Side-chain swaps in a nanobody against a DUF2849 domain-containing protein

The target was a DUF2849 domain-containing protein from Pseudomonadota, and the sequence used may represent one domain of it. The binder was a 124-residue nanobody, with its three binding loops (CDR1 to CDR3) and framework numbered sequentially along the chain.

Target sequence: MTSPLQRKLKISGPTVVTANRLADGISVWLTATGGWSETIAQAAVGTTSDEVLRLLDIAHADEITAVGAYPAPAVLAADGTPQPANLRERIRVTGPTISLPGAA

Starting nanobody: QVQLQESGGGLVQAGGSLRLSCTVSGRILSSLNLGWFRQAAGKGREFVAAMSWSLDVTYHTDSVKGRFTISKDSAKNTMYLQMNSLKPEDTAVYYCAHLGFWVPNPSVEDVDNWGQGTQVTVSS

Predicted complex (target, then binder):
Amino acid sequence: MTSPLQRKLKISGPTVVTANRLADGISVWLTATGGWSETIAQAAVGTTSDEVLRLLDIAHADEITAVGAYPAPAVLAADGTPQPANLRERIRVTGPTISLPGAA
Amino acid sequence: QVQLQESGGGLVQAGGSLRLSCTVSGRILSSLNLGWFRQAAGKGREFVAAMSWSLDVTYHTDSVKGRFTISKDSAKNTMYLQMNSLKPEDTAVYYCAHLGFWVPNPSVEDVDNWGQGTQVTVSS
């Protein structure tokens, strides 16, 4: 019986792997074919810790293209398309949002 | 490795119904992402519908929405494609496909394993 040395991730729902492209620093999302997309809608979605660990292994094998890969929570639209699940991930998709004080 | 075996194809008249089955065996992970693709004579394989068993989500291509329904029976390790209101343009070999990760509207490049296919022929 072999005791695994791998870290166990807590996966509470759909998860994508995101990083920053080395060449220009923009946010990118790992695809199912091992490439990087500028659009979260094309991200591969992991649903178990094993799937997310496989995605992270793929991302870490390509640290020349994109750096700082991490698992990010996602929500799925009605058609199963991944979307950012919290404010930090939404900012990565759309860029910084500037809110004016006291105004709409 | 996941093994896929399709069944349920055949000849049916336009407007009819058919239910395809895909039995999954071999090394089954705790999560399965499966889909149906089809290939008409002289054309490439095109996506039809997919589902994630762990997320209980489905995605259907626009041309089959409302007519085809993907579903599962986890106790039998079987995915189904219920095809209603069949049209002659639905004639194709239908393939069960395994997806290593969930991707809505997948392409053939997203598939890591294929079944052998089952023929569906819709006559007018």

The site on the target included a helical face (Glu51, Arg54, Leu55, Ile58), a stretch from Ala43 to Thr48, and strand and loop residues from Leu76 to Thr81, along with Pro14, Ala32 and Thr33. All structures and binding outcomes here were predicted by computer, and none was measured experimentally. Each design was made from the current lead and compared with it, and its swaps were carried forward only if it became the new lead.

Design 1. The nanobody's CDR3 received phenylalanine in place of Gly100 and alanine in place of Pro104. The glycine backbone had hydrogen-bonded to target Arg54, and the proline had rested against target Gly80, Thr81 and Pro82. The modelled interaction got stronger, and this design became the current lead. Phe100 lay against target Glu51 and Arg54, while Ala104 kept only Thr81. Added cover for the helix or a freer loop may have helped, but the two swaps could not be separated.

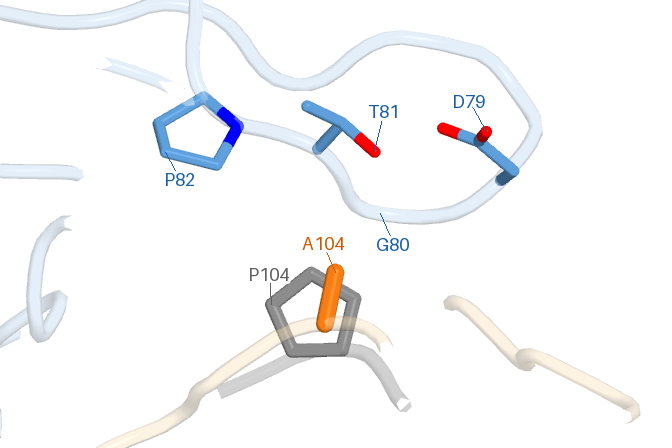
Alanine (orange) in place of nanobody Pro104 (gray), with target Asp79, Gly80, Thr81 and Pro82 in blue. Each close-up shows one of several predicted models, with close polar atoms joined by dashes; some don't hold up in repeat predictions, and the text doesn't count them.

Design 2. Tryptophan was tried in place of Phe101, a CDR3 residue seated among target Ala32, Ala44, Glu51, Arg54, Leu55 and Ile58. Predicted affinity fell sharply. The nanobody could no longer be placed reliably on the target, perhaps because the double ring was too large for this mostly nonpolar pocket.

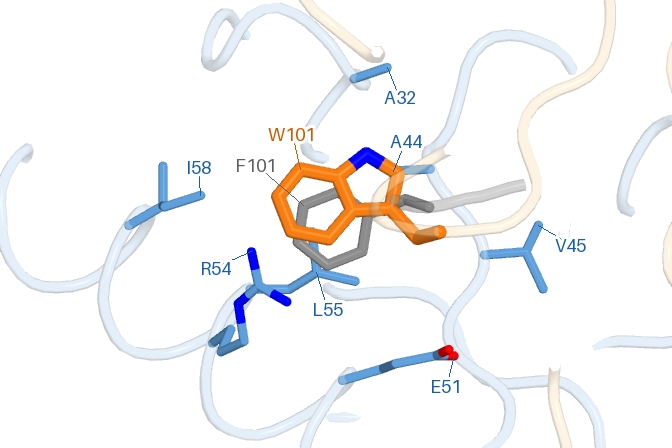
Tryptophan in place of Phe101, with target Ala32, Ala44, Leu55 and Ile58.

Design 3. Phenylalanine was put in place of Asp110, which had only grazed target Ala32 and Thr33 from CDR3. The design ranked lower. The ring made fuller contact with both residues, and nanobody Glu109 settled against target Thr33, so the contacts did not explain the loss.

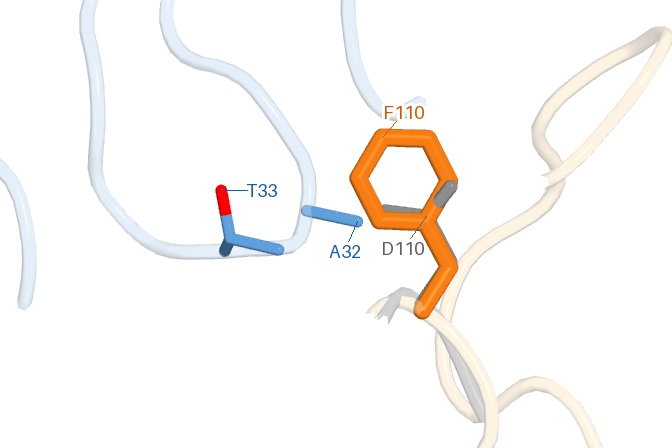
Phenylalanine in place of Asp110, beside target Ala32 and Thr33.

Design 4. Tyrosine was introduced in place of both Phe100, which lay against target Glu51 and Arg54, and Phe101, which filled the pocket. The predicted effect was strongly negative. No dependable binding arrangement emerged. Burying a hydroxyl at position 101 could have been costly, although either swap might have contributed.

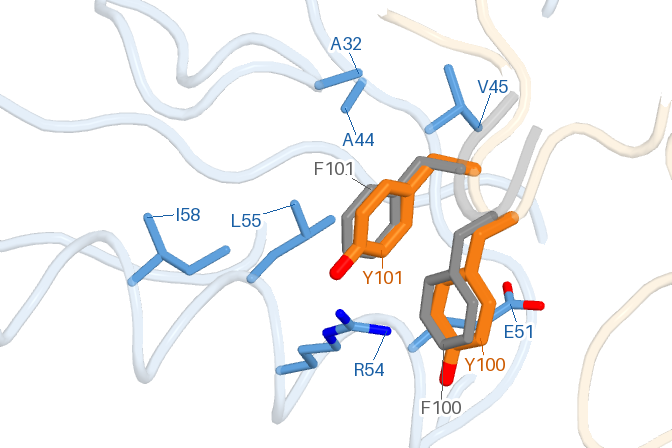
Tyrosines in place of Phe100 and Phe101, with target Ala44, Glu51, Arg54 and Leu55.

Design 5. CDR2 received arginine in place of Leu55 and histidine in place of Tyr59. The leucine had touched target Pro14, Thr47 and Leu76, and the tyrosine target Asp79. The modelled interaction got weaker. Arg55 retained only Pro14, while His59 still met Asp79. Elsewhere, nanobody Trp102 and Ala104 gained target Leu76 and Gly80, respectively, but Val57 lost target Gly80 and Phe100 lost target Glu51. A charged side chain may have suited the leucine's largely nonpolar patch poorly, though neither swap was tested alone.

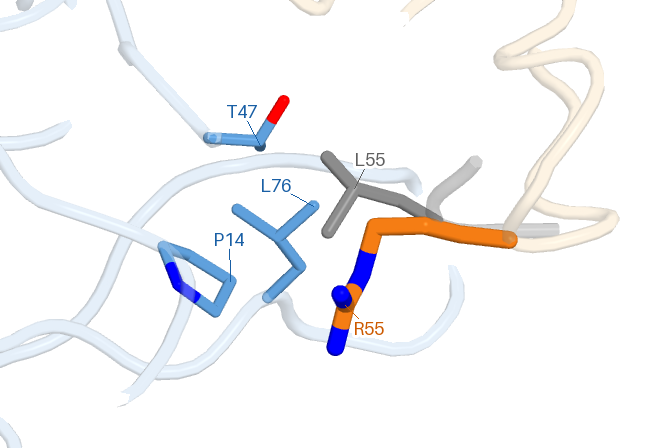
Arginine in place of nanobody Leu55, near target Pro14, Thr47 and Leu76.

Design 6. Methionine was tested in place of Phe101, the ring that spanned the target pocket from Ala32 to the helix. This was predicted to diminish binding greatly. Met101 reached target Ala44, Glu51 and Leu55 but missed Ala32, Arg54 and Ile58, and nanobody Phe100 lost target Glu51. Nonpolar character was apparently not enough, as the slender chain filled less of the pocket than the ring had.

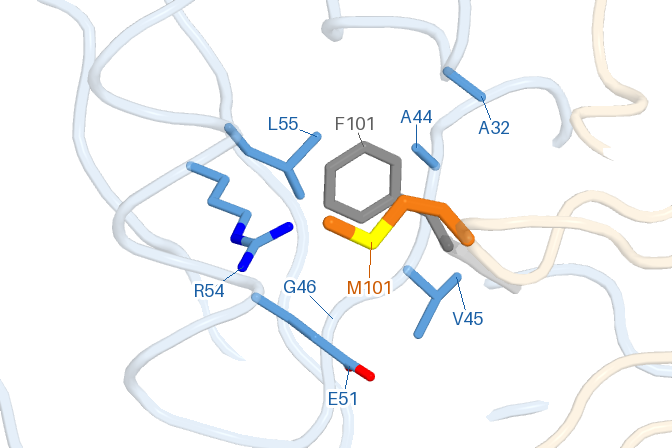
Methionine in place of Phe101, with target Ala44, Glu51, Arg54 and Leu55.

Design 7. This design had proline in place of Asp110, at the fringe of target Ala32 and Thr33. Predicted affinity was essentially unchanged, and the current lead was retained. Pro110 rested against both residues, and nanobody Ala104 gained target Gly80. The aspartate's charge seemed dispensable, but closer contact here brought no benefit.

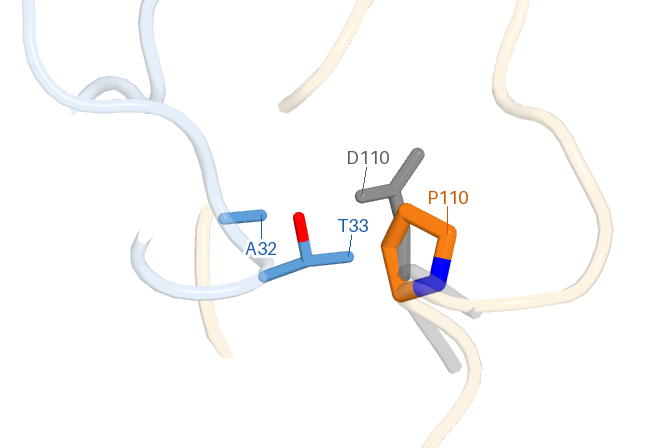
Proline in place of Asp110, beside target Ala32 and Thr33.

Design 8. Leucine was placed at position 100 in place of the phenylalanine that leaned on target Glu51 and Arg54. The design ranked about level with the current lead and was not adopted. Leu100 touched only Arg54, suggesting that neither an aromatic ring nor the Glu51 contact was essential at this position.

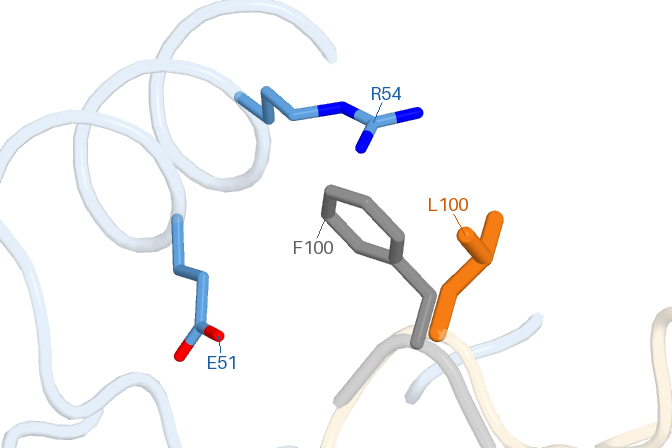
Leucine in place of Phe100, next to target Glu51 and Arg54.

Design 9. CDR3 received asparagine in place of Phe101, the pocket residue, and threonine in place of Glu109, which had brushed target Thr33. The modelled interaction got much weaker. The position of the nanobody became uncertain. A small polar amide probably could not replace the buried ring, although a contribution from Thr109 was not excluded.

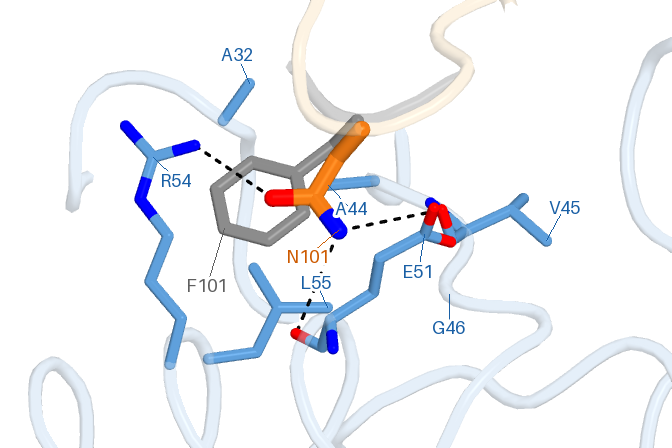
Asparagine in place of Phe101, with target Ala32, Ala44, Glu51 and Leu55.

Design 10. Leucine in place of Ser30 was combined with tyrosine in place of Asp110. The CDR1 serine had made no consistent contact, and the aspartate only marginal contact with target Ala32 and Thr33. The design ranked far lower. It yielded no trustworthy complex to inspect. An aromatic ring at position 110 had also been unfavorable in design 3, but the share due to Leu30 was unknown.

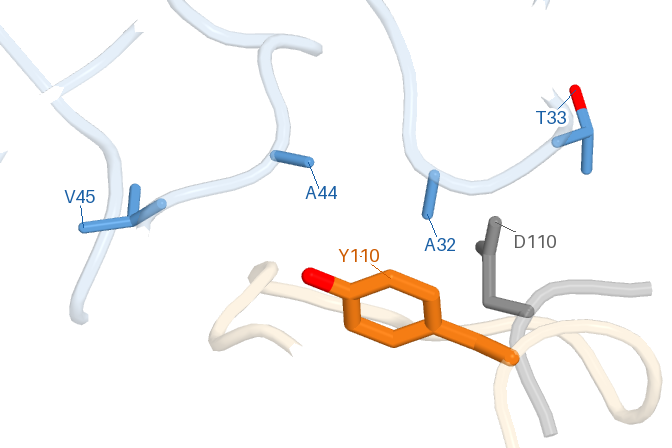
Tyrosine in place of Asp110, with target Ala32, Thr33, Ala44 and Val45.

Design 11. Lysine was tried in place of Ser31, a CDR1 residue that hydrogen-bonded to target Thr47 and Glu51. The predicted effect was negative. Lys31 formed a salt bridge with Glu51 and touched target Thr48, but the serine's hydrogen bonds disappeared, and nanobody Phe100 lost target Glu51. An exposed charge pair on a long, flexible chain may have been worth less than short-range hydrogen bonding.

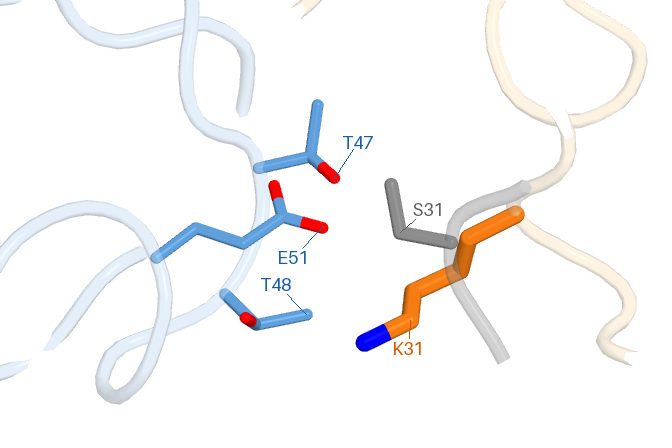
Lysine in place of nanobody Ser31, with target Thr47, Thr48 and Glu51.

Design 12. Proline was put in place of Tyr59, which lay against target Asp79 at the end of CDR2. Predicted affinity rose, making this design the current lead. Pro59 kept the Asp79 contact. Nanobody Ala104 gained contact with target Gly80, while Trp102 ceased to press against that residue. The compact, rigid proline may have let this edge of the interface settle better, though the small contact changes gave no clear explanation.

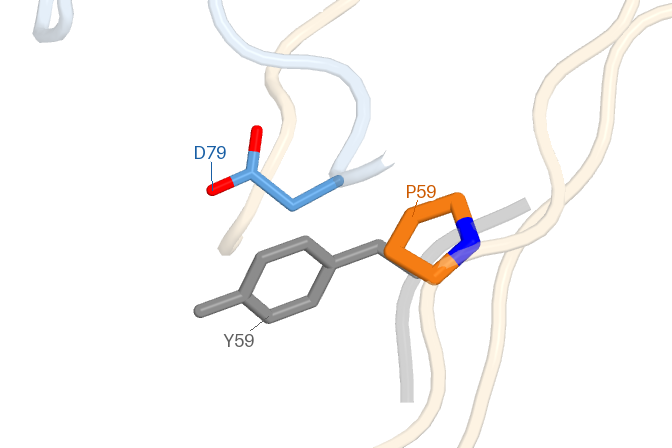
Proline in place of Tyr59, beside target Asp79.

Design 13. Leucine was again tested in place of Phe100, which in the current lead touched only target Arg54. The predicted effect was neutral, and phenylalanine was kept. Leu100 preserved the Arg54 contact, again suggesting that either nonpolar side chain could lie along the arginine.

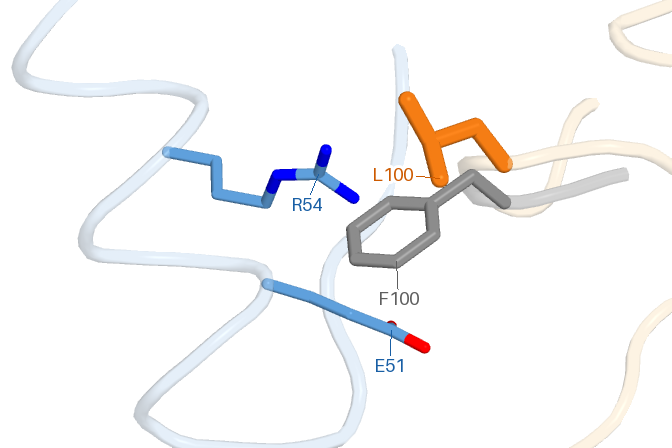
Leucine in place of Phe100 in the Pro59 background, with target Glu51 and Arg54.

Design 14. CDR3 received leucine in place of Phe101 and methionine in place of Ala104. The phenylalanine had contacted target Ala44, Glu51, Arg54, Leu55 and Ile58, and the alanine target Gly80 and Thr81. Together the swaps were predicted to diminish binding severely. The complex could not be modelled with confidence. Leucine may have underfilled the pocket, or methionine crowded its neighbors, or both.

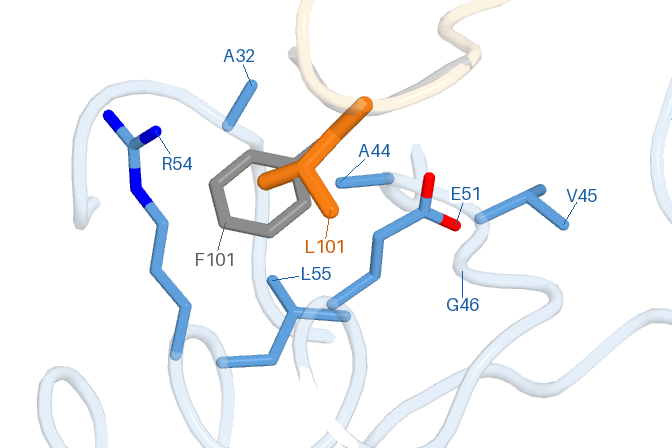
Leucine in place of Phe101, with target Ala44, Glu51, Arg54 and Leu55.

Design 15. Arginine was introduced in place of Phe101, between target Ala44 and the helix. Predicted affinity fell steeply. No well-defined binding mode remained. Although target Glu51 bordered the pocket, arginine would have brought a positive charge close to target Arg54, Leu55 and Ile58, which was probably unfavorable.

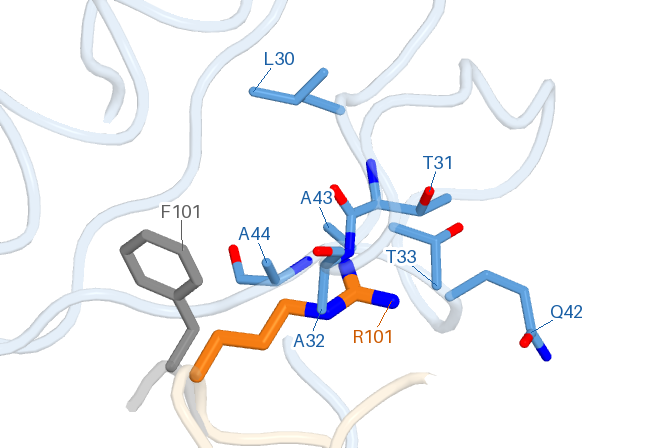
Arginine in place of Phe101, laid onto the earlier design's pose, near target Ala32, Thr33, Ala43 and Ala44.

Design 16. Lysine was tried in place of Phe101, the ring lodged against target Ala44, Leu55 and Ile58. The design ranked far below the current lead. Its placement on the target was unreliable, presumably because lysine offered no flat ring and carried a charge that was costly to bury.

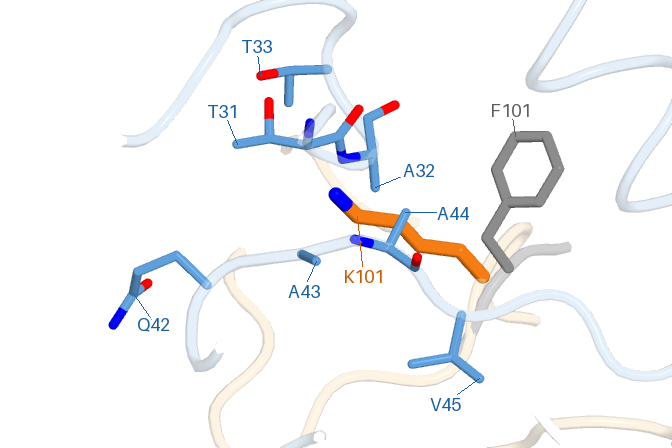
Lysine in place of Phe101, overlaid on the earlier design's pose, near target Ala32, Ala43, Ala44 and Val45.

Design 17. Isoleucine in place of Val57, a CDR2 residue touching target Leu76 and Gly80, was paired with lysine in place of the pocket residue Phe101. The modelled interaction got far weaker. Again there was no credible docked structure. Lys101 alone had been enough to do this, so little could be learned about Ile57.

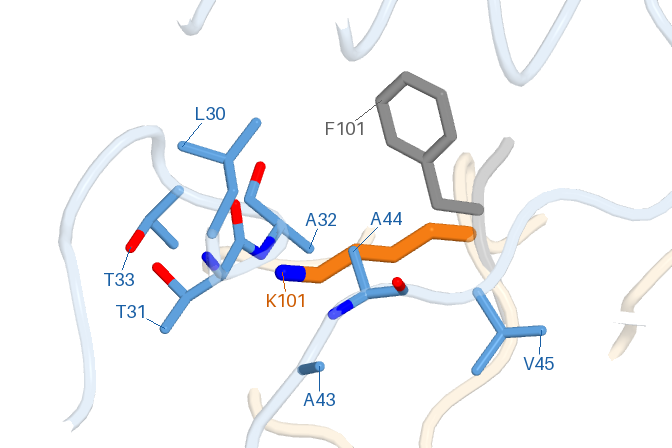
Lysine in place of Phe101, with this design superposed on the earlier pose, near target Ala32, Thr33, Ala44 and Val45.

Design 18. Asparagine was put in place of Ser31, which in the current lead hydrogen-bonded only to target Glu51. The swap was predicted to boost binding, and the design became the current lead. Asn31 hydrogen-bonded to both target Thr47 and Glu51 and also lay against Glu51, while nanobody Val57 lost target Leu76. The amide probably had enough reach to bridge the two polar residues without the excess length of lysine.

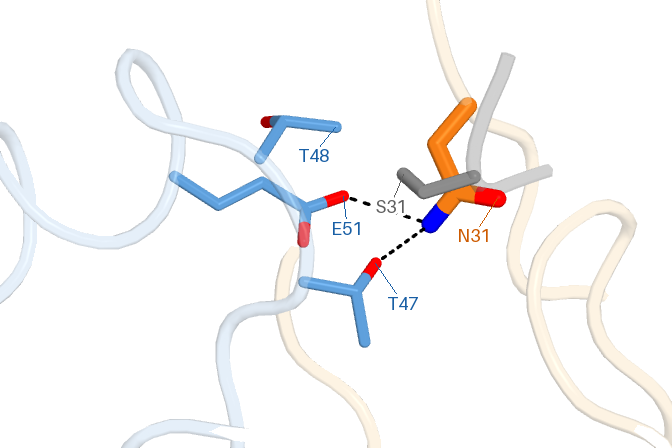
Asparagine in place of nanobody Ser31, with target Thr47, Thr48 and Glu51.

Design 18 was the best overall. It carried Asn31, Pro59, Phe100 and Ala104, ranked far higher than the starting nanobody, and had a confidently predicted interface.

Final nanobody: QVQLQESGGGLVQAGGSLRLSCTVSGRILSNLNLGWFRQAAGKGREFVAAMSWSLDVTPHTDSVKGRFTISKDSAKNTMYLQMNSLKPEDTAVYYCAHLFFWVANPSVEDVDNWGQGTQVTVSS

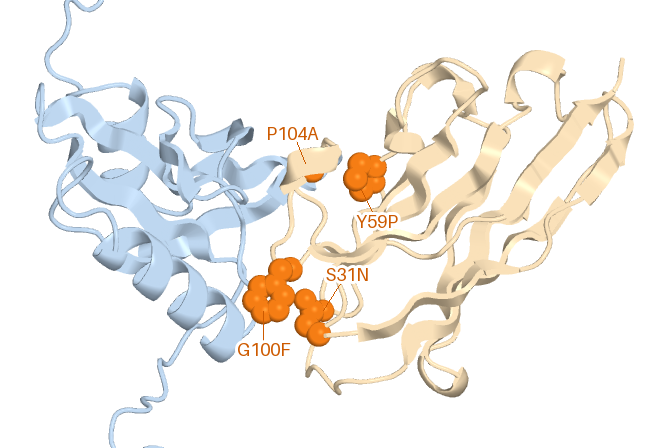
The whole final complex, with the target in pale blue, the nanobody in pale orange and the side chains that differ from the start as orange spheres.

Above all, the predictions favored phenylalanine at nanobody position 101, in the pocket formed by target Ala32, Ala44, Glu51, Arg54, Leu55 and Ile58. Every design that replaced it ranked far lower, including single swaps to larger, slimmer or charged side chains. Beside it, nanobody Trp102, which was never varied, paired its backbone with target Val45 and hydrogen-bonded to the backbone of target Gly80.

Around target Thr47 and Glu51, the predictions favored short, neutral hydrogen-bonding groups: asparagine at nanobody position 31, supported by nanobody Asn33 and Ser54. Along the target's Leu76 to Thr81 stretch, the best design used nonpolar, mostly compact side chains, namely nanobody Leu55, Val57, Pro59 and Ala104. Position 100 accepted phenylalanine or leucine and showed no steady contact in the final complex. Nanobody Arg27 remained near the like-charged target Arg54, a possible liability that went untested.

The predictions argued against any replacement tried at position 101, lysine at 31, an aromatic ring at 110, and arginine at 55 combined with histidine at 59. They favored a closely filled pocket and well-placed hydrogen bonds over extra contact at the rim.